User: What is the target, and where is the site?

Expert: It is a bacterial methylated-DNA--protein-cysteine methyltransferase, a DNA repair protein. The site centres on a helix near the end of the chain, bearing alanines, leucines and arginines, together with neighbouring loops.

User: Here is the target sequence: MKIFYTVMRYPLGVLLVGATERGLCTVQFGDSARALERALRHQYTAVQLQRDKAHLTAWVKALRGYFQGHEIAPHLPLDVQATTFQRRVWKELQKIPYGQTRSYSEIARAIGHPKAARAVARACAANPVPIVIPCHRVIRSDGSLGGYSGGRARKRALLSLERALGQPRAKHS

And the starting 73-residue minibinder: SLESLSPSARARELYRRWIYSGRASSAGRSGGELSERDDEALNEALRRWFRSGFESDEAARELSAVLEEILRQ

Here is the predicted structure of the unmutated complex.
């Protein structure tokens, strides 16, 4: 298996974006490209890793658009390993519009398992492609953030960014 | 120090301080620690900076000015 990757900047640091020939397989937050590349090599010891921005052009463009207020296109290909339950959760997450949130309980109800909010939280934590599958948009029913695999500060930053970009200017064009 | 940073680097550092302060607005919680005027000024400055792709020195300076004022509070 071969993973192509690149690193791009966002306001709190850098993102590593990786794809197989079948689609996007990983998005990782970090503070430096060197640290992210080192972590990737430790994670994928039996995999060919190639830094190749050209293979990631569509995903880099989509992620830049996200940070500028645009929805990520739902039909760009993913190559993620998932249980049936994880696929149902992640599909439901992708329906949450830019600038909106849902609770873990709301997601559990939407997938037909109304008492499974903690299992939904575990599926969110297992998401290998944050931002693209927007697990940061799922919060606790009391409005508190809950957990996030990239850390609560990064979750807060993504939600703050979406709040800012989802609000209209005081005067229309 | 902040004084020695480029406009872009200064804006990023002040934004990090704002985010890590825990005072940043998020979904499920309003910007209740800021006046309506300060909240609107911050959101407008963030919007300009984000839409520039974090590349505009003018947007960075505007955001830094807003954040410096808010962080003094």
């Amino acid at each position: 298996m071969k993973i192509f990757y690149t690193v791009m900047r966002y306001p709190l640091g850098v993102l590593l974006v990786g794809a197989t020939e079948r689609g996007l397989c990983t998005v990782q937050f970090g503070d430096s490209a060197r640290a992210l590349e080192r972590a990737l090599r430790h994670q994928y010891t039996a995999v060919q890793l190639q830094r190749d921005k050209a293979h990631l052009t569509a995903w880099v463009k989509a992620l830049r658009g996200y940070f500028q207020g645009h929805e990520i296109a739902p039909h760009l290909p993913l190559d993620v390993q998932a249980t049936t339950f994880q696929r149902r959760v992640w599909k439901e997450l992708q329906k949450i519009p830019y600038g909106q949130t849902r609770s873990y309980s709301e997601i559990a109800r939407a997938i037909g398992h109304p008492k499974a909010a903690r299992a939904v939280a575990r599926a969110c934590a297992a998401n290998p492609v944050p931002i693209v599958i927007p697990c940061h948009r799922v919060i606790r029913s009391d409005g508190s953030l809950g957990g996030y695999s990239g850390g609560r500060a990064r979750k807060r930053a993504l939600l703050s960014l979406e709040r800012a970009l989802g609000q209209p200017r005081a005067k229309h064009s | 120090s902040l004084e020695s940073l480029s406009p872009s680097a200064r804006a990023r550092e002040l934004y990090r301080r704002w985010i890590y302060s825990g005072r940043a607005s998020s979904a499920g919680r309003s910007g209740g620690e800021l006046s309506e005027r300060d909240d609107e000024a911050l959101n407008e400055a963030l919007r300009r900076w984000f839409r520039s792709g974090f590349e505009s020195d003018e947007a960075a300076r505007e955001l830094s000015a807003v954040l410096e004022e808010i962080l003094r509070q």

How do they meet?

Expert: Every structure and binding outcome here comes from computation, not measurement. The binder's first helix lies against target Pro11, Leu12, Ala153 and Ala157. Its central loop passes target Arg156 and Leu159, and its second helix reaches target Leu161, Arg163 and Leu165.

User: Binder Tyr20 rests on target Ala153. How's binding affected by Tyr20→Arg?

Expert: Negatively, by prediction, so the starting design remains the running best. No reliable pose emerges. A charged side chain may suit that small nonpolar contact less than a ring does.

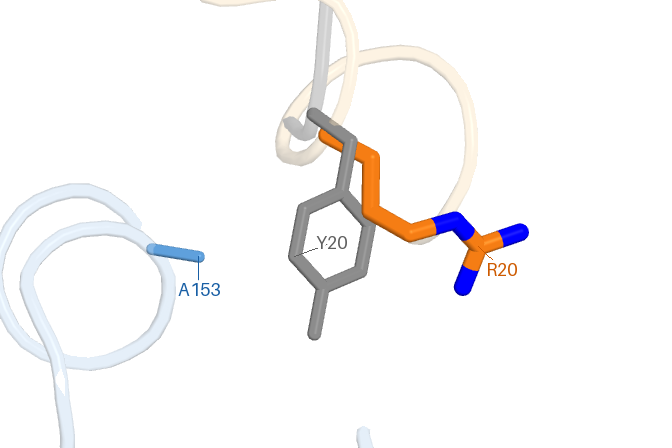
Tyr20→Arg beside target Ala153, with the old side chain gray, the new one orange and target residues blue. In every panel, a dashed line is a polar contact in that particular model; the text follows the consensus of the predictions, so the two can differ.

User: Binder Ile19 touches target Ala153 and Ala157. With Ile19→Lys, does the binder become less sticky?

Expert: Yes, it is predicted to be far less sticky, and Ile19 stays. The variant cannot be placed with confidence, probably because lysine brings a charge onto a nonpolar patch.

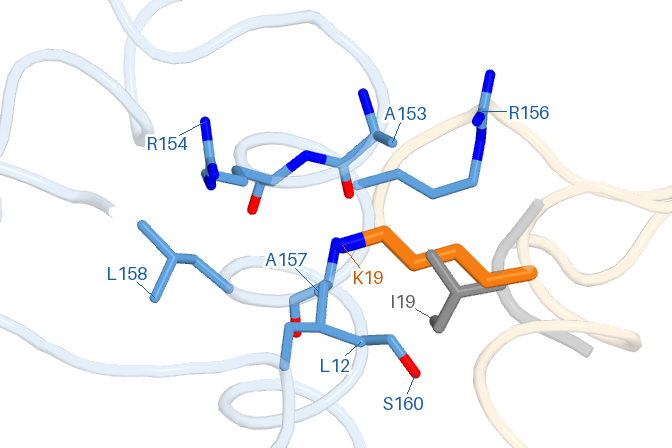
Ile19→Lys, overlaid on the earlier design's pose, near target Leu12, Ala153 and Ala157.

User: Ser25, in the binder's loop, grazes target Ser160 and Arg163. Tighter or looser binding after Ser25→Pro?

Expert: Tighter, as modelled, making this the running best. Pro25 settles against target Arg163, although binder Ala27 leaves target Leu159 and binder Arg51 loses its backbone hydrogen bond to target Gln68. Proline may stiffen the loop in a useful shape.

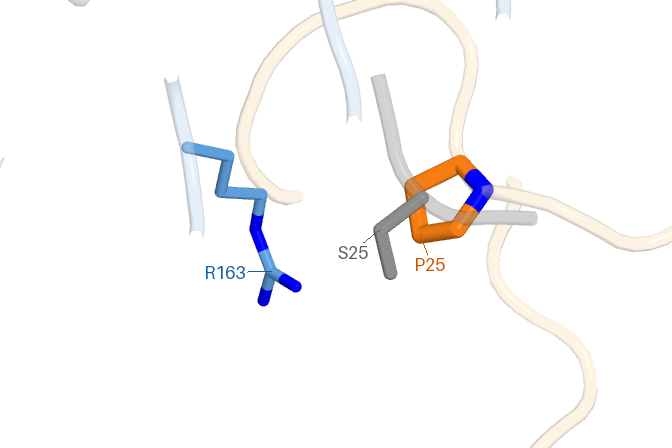
Ser25→Pro beside target Arg163.

User: Phe50, in the binder's second helix, contacts target Pro11, Leu161 and Leu165. Would you expect Phe50→Val to help engagement?

Expert: No, it is expected to hinder engagement severely, and is dropped. There is no dependable pose. Valine may be too short for this hydrophobic patch, and it also fits helices poorly.

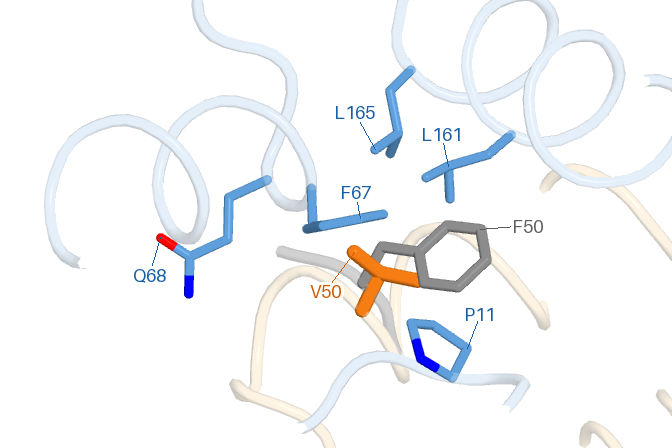
Phe50→Val among target Pro11, Leu161 and Leu165.

User: Binder Leu46, a turn away, sits on target Ala164. What is the net effect of Leu46→Phe?

Expert: A large predicted loss in binding, so Leu46 stays. The binder's placement becomes uncertain, perhaps because a rigid ring cannot fit between the closely packed helices.

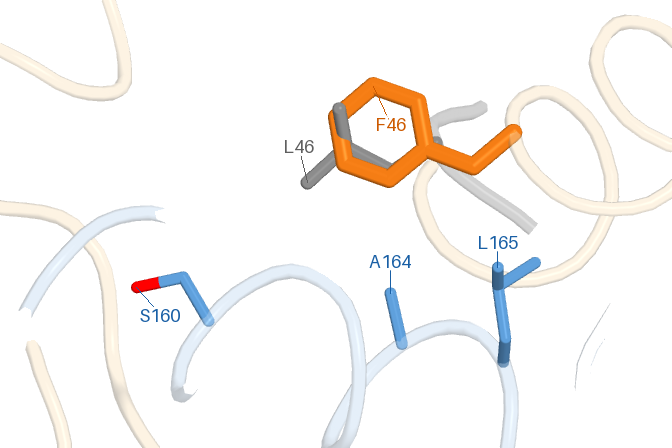
Leu46→Phe near target Ser160, Ala164 and Leu165.

User: Binder Arg51 lies against target Leu165 and hydrogen-bonds to its backbone. How's binding affected by Arg51→Met?

Expert: Negatively in the prediction, and Arg51 is kept. Met51 touches target Gln68 and bonds to it through its own backbone. Binder Ala27 and Asn43 gain packing, but binder Arg47 loses its hydrogen bond to target Ala164. The arginines' bonds to the target backbone may be worth more than the new contacts.

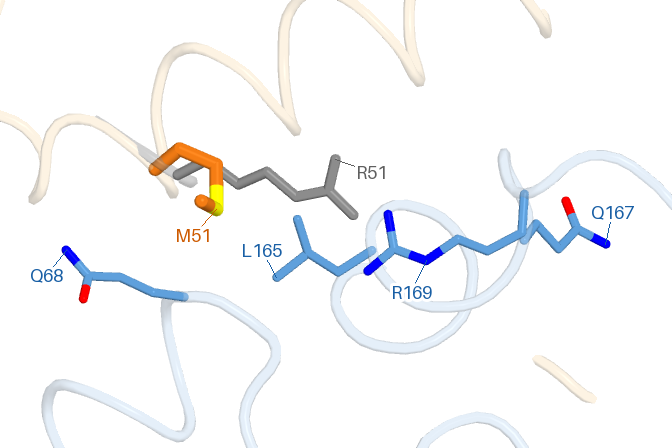
Arg51→Met near target Gln68 and Leu165.

User: Back to binder Phe50, on target Pro11, Leu161 and Leu165. Does Phe50→Asp make the binder less sticky?

Expert: Yes, far less sticky as computed, so it is discarded. No convincing pose appears. Burying a carboxylate among leucines is probably costly.

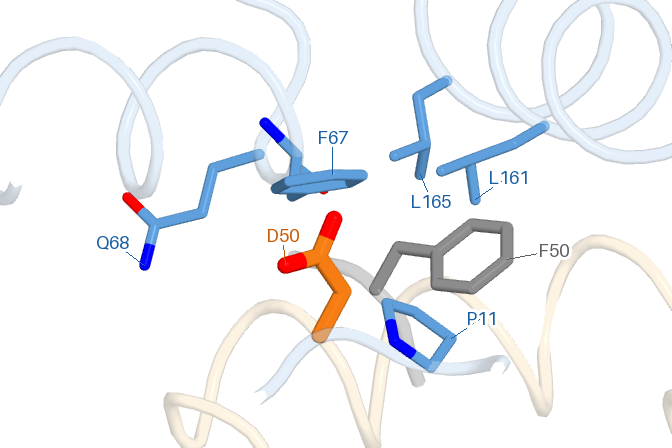
Phe50→Asp among target Pro11, Leu161 and Leu165.

User: Against that same patch, tighter or looser binding after Phe50→Leu?

Expert: Tighter, by prediction, and it joins Pro25 in the running best. Leu50 keeps target Leu161 and Leu165 but gives up Pro11. Binder Phe54 gains target Tyr10, binder Asn43 meets target Ala164, and binder Arg51 regains its backbone bond to target Gln68. Leucine plausibly reaches further than valine while letting the helix settle better than phenylalanine does.

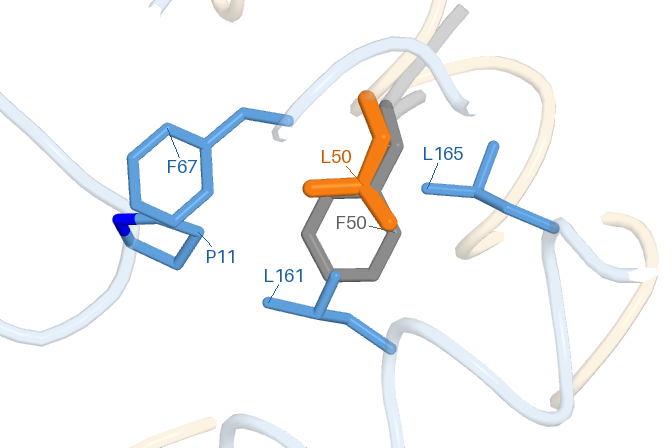
Phe50→Leu among target Pro11, Phe67, Leu161 and Leu165.

User: With binder Asn43 now against target Ala164, would you expect Asn43→Gln to help engagement?

Expert: No, predicted engagement seems about the same, and the running best stands. Gln43 leans on target Arg163 instead, apparently an even trade.

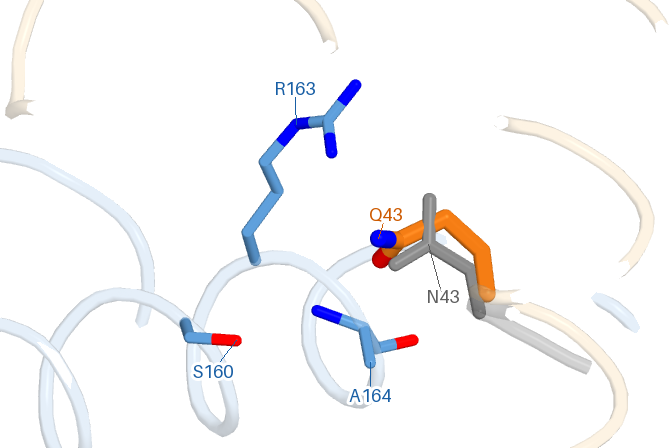
Asn43→Gln near target Ser160, Arg163 and Ala164.

User: Binder loop residue Ser26 only brushes target Gly143, Leu145 and Arg156. What is the net effect of Ser26→Ile?

Expert: A large computed gain in binding, so Ile26 is carried forward. It nestles against target Leu145, Arg156 and Leu159. Binder Ala27 also gains contact with target Gly99 and Arg163, plus a backbone-to-backbone hydrogen bond with Leu159. Isoleucine likely fills a hydrophobic hollow and anchors the loop.

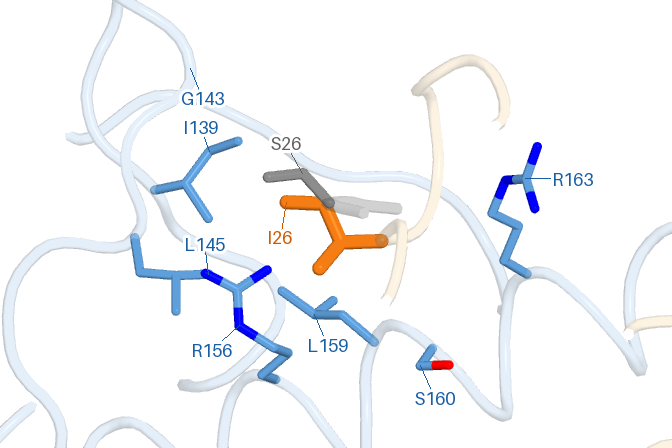
Ser26→Ile among target Leu145, Arg156 and Leu159.

User: Binder Asn43 still touches target Ala164. How's binding affected by Asn43→Phe?

Expert: Very negatively, as modelled, so it is dropped. Phe43 keeps that contact, but binder Ala27 loses target Leu159 and binder Arg29 loses its backbone bond to target Arg163. The bulky ring may dislodge the loop indirectly.

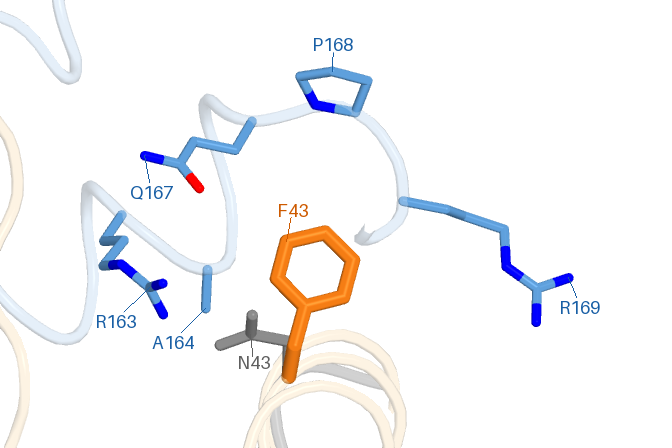
Asn43→Phe near target Arg163, Ala164 and Arg169.

User: Tyr15, in the binder's first helix, covers target Pro11 and Leu12, while binder Ile26 meets target Leu145, Arg156 and Leu159. With Tyr15→Phe and Ile26→Leu together, is the binder less sticky?

Expert: No, about equally sticky by prediction, leaving the running best unchanged. Both residues keep their partners, which suggests that these similar hydrophobic shapes do much the same job.

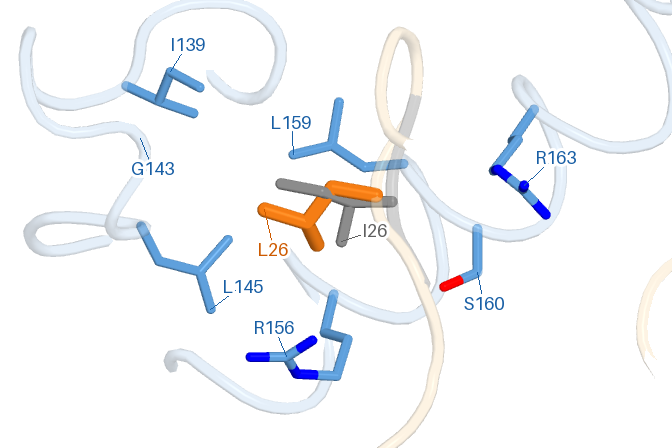
Ile26→Leu among target Leu145, Arg156 and Leu159.

User: Binder Ile26 occupies that hollow, and binder Gly28 skims target Gly99. Tighter or looser after Ile26→Gln with Gly28→Ser?

Expert: Far looser in the prediction, and neither is kept. Gln26 retains only target Leu145, while Ser28 hardly reaches target Thr101 and Ile139. Binder Pro25 loses target Arg163, and binder Ala27 loses target Gly99 and the backbone bond with Leu159. A polar group in the hollow could be responsible, but the two substitutions cannot be separated here.

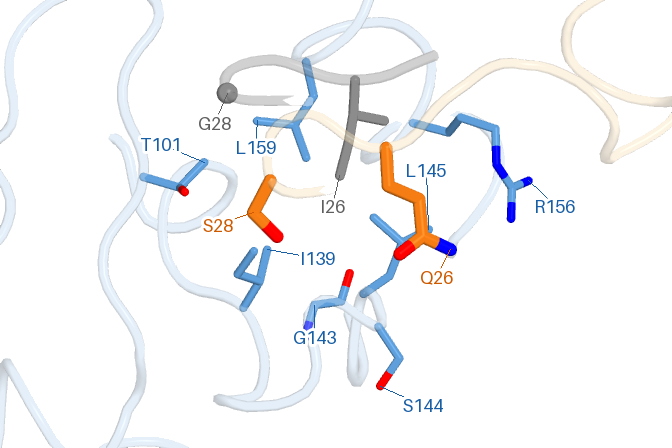
Ile26→Gln and Gly28→Ser near target Thr101, Ile139, Leu145 and Leu159.

User: Given binder Gly28's faint contact with target Gly99, would you expect Gly28→Val alone to help?

Expert: No, it is predicted to hinder engagement, so Gly28 stays. Val28 adds no packing, and binder Ala27 loses target Gly99 and Leu159, backbone bond included. The loop may need a bend that glycine makes easily.

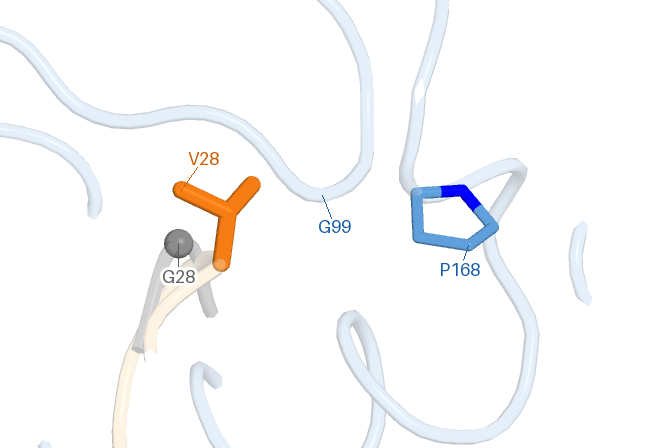
Gly28→Val near target Gly99 and Pro168.

User: Binder Gly22 bonds through its backbone to target Arg156, and binder Arg47 lightly touches target Ala164, Leu165, Pro168 and Arg169. What is the net effect of Gly22→Asp with Arg47→Tyr?

Expert: Essentially no net effect on computed binding, so neither is adopted. Asp22 forms a salt bridge with target Arg156, and Tyr47 lies against target Leu165 and Arg169. These added contacts don't explain the flat result.

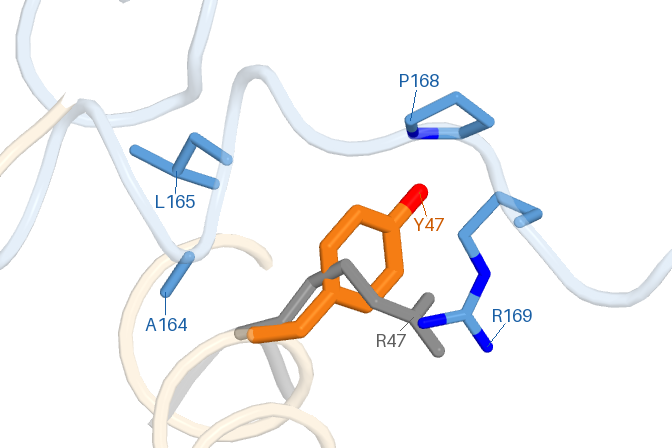
Arg47→Tyr near target Ala164, Leu165, Pro168 and Arg169.

User: Binder Tyr15 rests on target Pro11 and Leu12, and binder Asn43 on target Ala164. How's binding affected by pairing Tyr15→Phe with Asn43→Gln?

Expert: Positively, by prediction, and both enter the running best. Phe15 keeps its partners and adds target Ala157, while Gln43 moves to target Arg169. The packing changes may add up, but neither earns sole credit, since each also appears in an earlier variant that makes little difference.

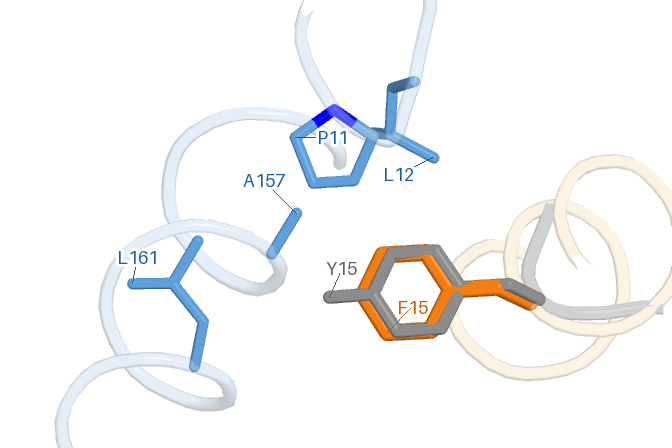
Tyr15→Phe among target Pro11, Leu12, Ala157 and Leu161.

User: Arg16, in the binder's first helix, leans on target Leu12. Does Arg16→Val make the binder less sticky?

Expert: No, about equally sticky as modelled, and Arg16 remains. Val16 still touches target Leu12, though binder Ile19 no longer does. The contact may need only some hydrocarbon, which either side chain supplies.

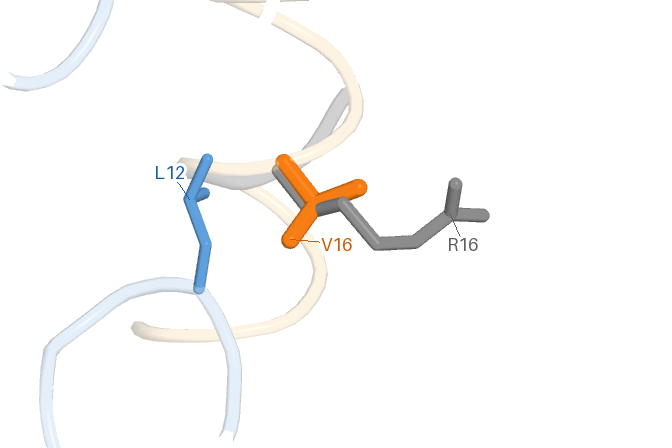
Arg16→Val beside target Leu12.

User: Gly22, in the binder's loop, now just grazes target Arg156. Tighter or looser after Gly22→Pro?

Expert: Much looser, by prediction, so Gly22 stays. Pro22 has no lasting target contact. Despite some new contacts elsewhere, binder Phe15 loses target Pro11, and binder Arg16 and Ile19 lose target Leu12. Proline's restricted backbone may pull the first helix out of position.

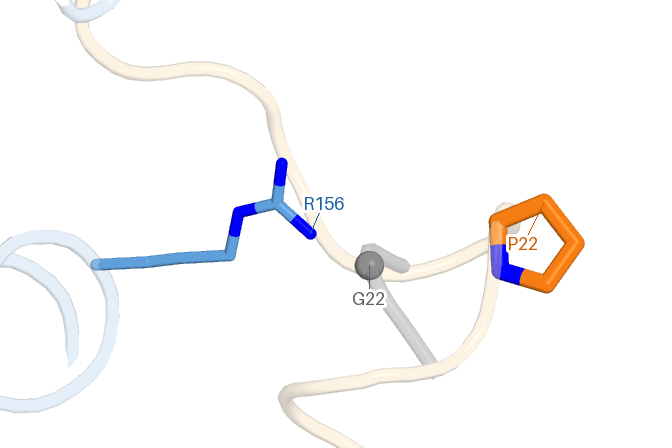
Gly22→Pro beside target Arg156.

User: Which design is best overall?

Expert: The one carrying Tyr15→Phe, Ser25→Pro, Ser26→Ile, Asn43→Gln and Phe50→Leu. It is predicted to bind far better than the start, with a confidently modelled interface.

Its sequence is: SLESLSPSARARELFRRWIYSGRAPIAGRSGGELSERDDEALQEALRRWLRSGFESDEAARELSAVLEEILRQ

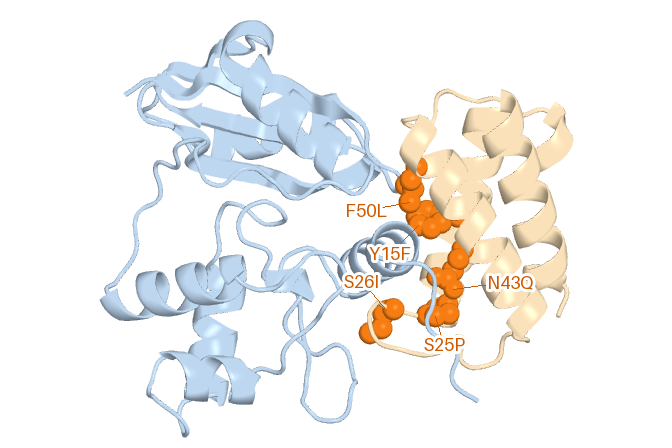
The whole final complex, with the target pale blue, the binder pale orange and side chains that differ from the start as orange spheres.

User: What does this target want from a binder?

Expert: The predictions favor well-sized hydrophobic side chains in three places. On the binder's first helix, Phe15 and Ile19 cover target Pro11, Leu12, Ala153 and Ala157, with Tyr20 alongside. In the loop, isoleucine at 26, or probably leucine, fills the hollow by target Leu145, Arg156 and Leu159. On the second helix, leucines at 46 and 50 fit target Ala164, Leu161 and Leu165.

They also favor a binder loop with Pro25 and Gly28, which appears to position Ala27 for its backbone bond with target Leu159. At the edge, arginine is preferred to methionine at binder position 51. Binder Asp39 and Glu40 form salt bridges with target Arg163 and Arg169, though no variant tests them.

In the binder, the predictions disfavor lysine at 19, arginine at 20, a short or charged residue at 50, phenylalanine at 43 or 46, proline at 22 and valine at 28, as well as glutamine at 26 paired with serine at 28.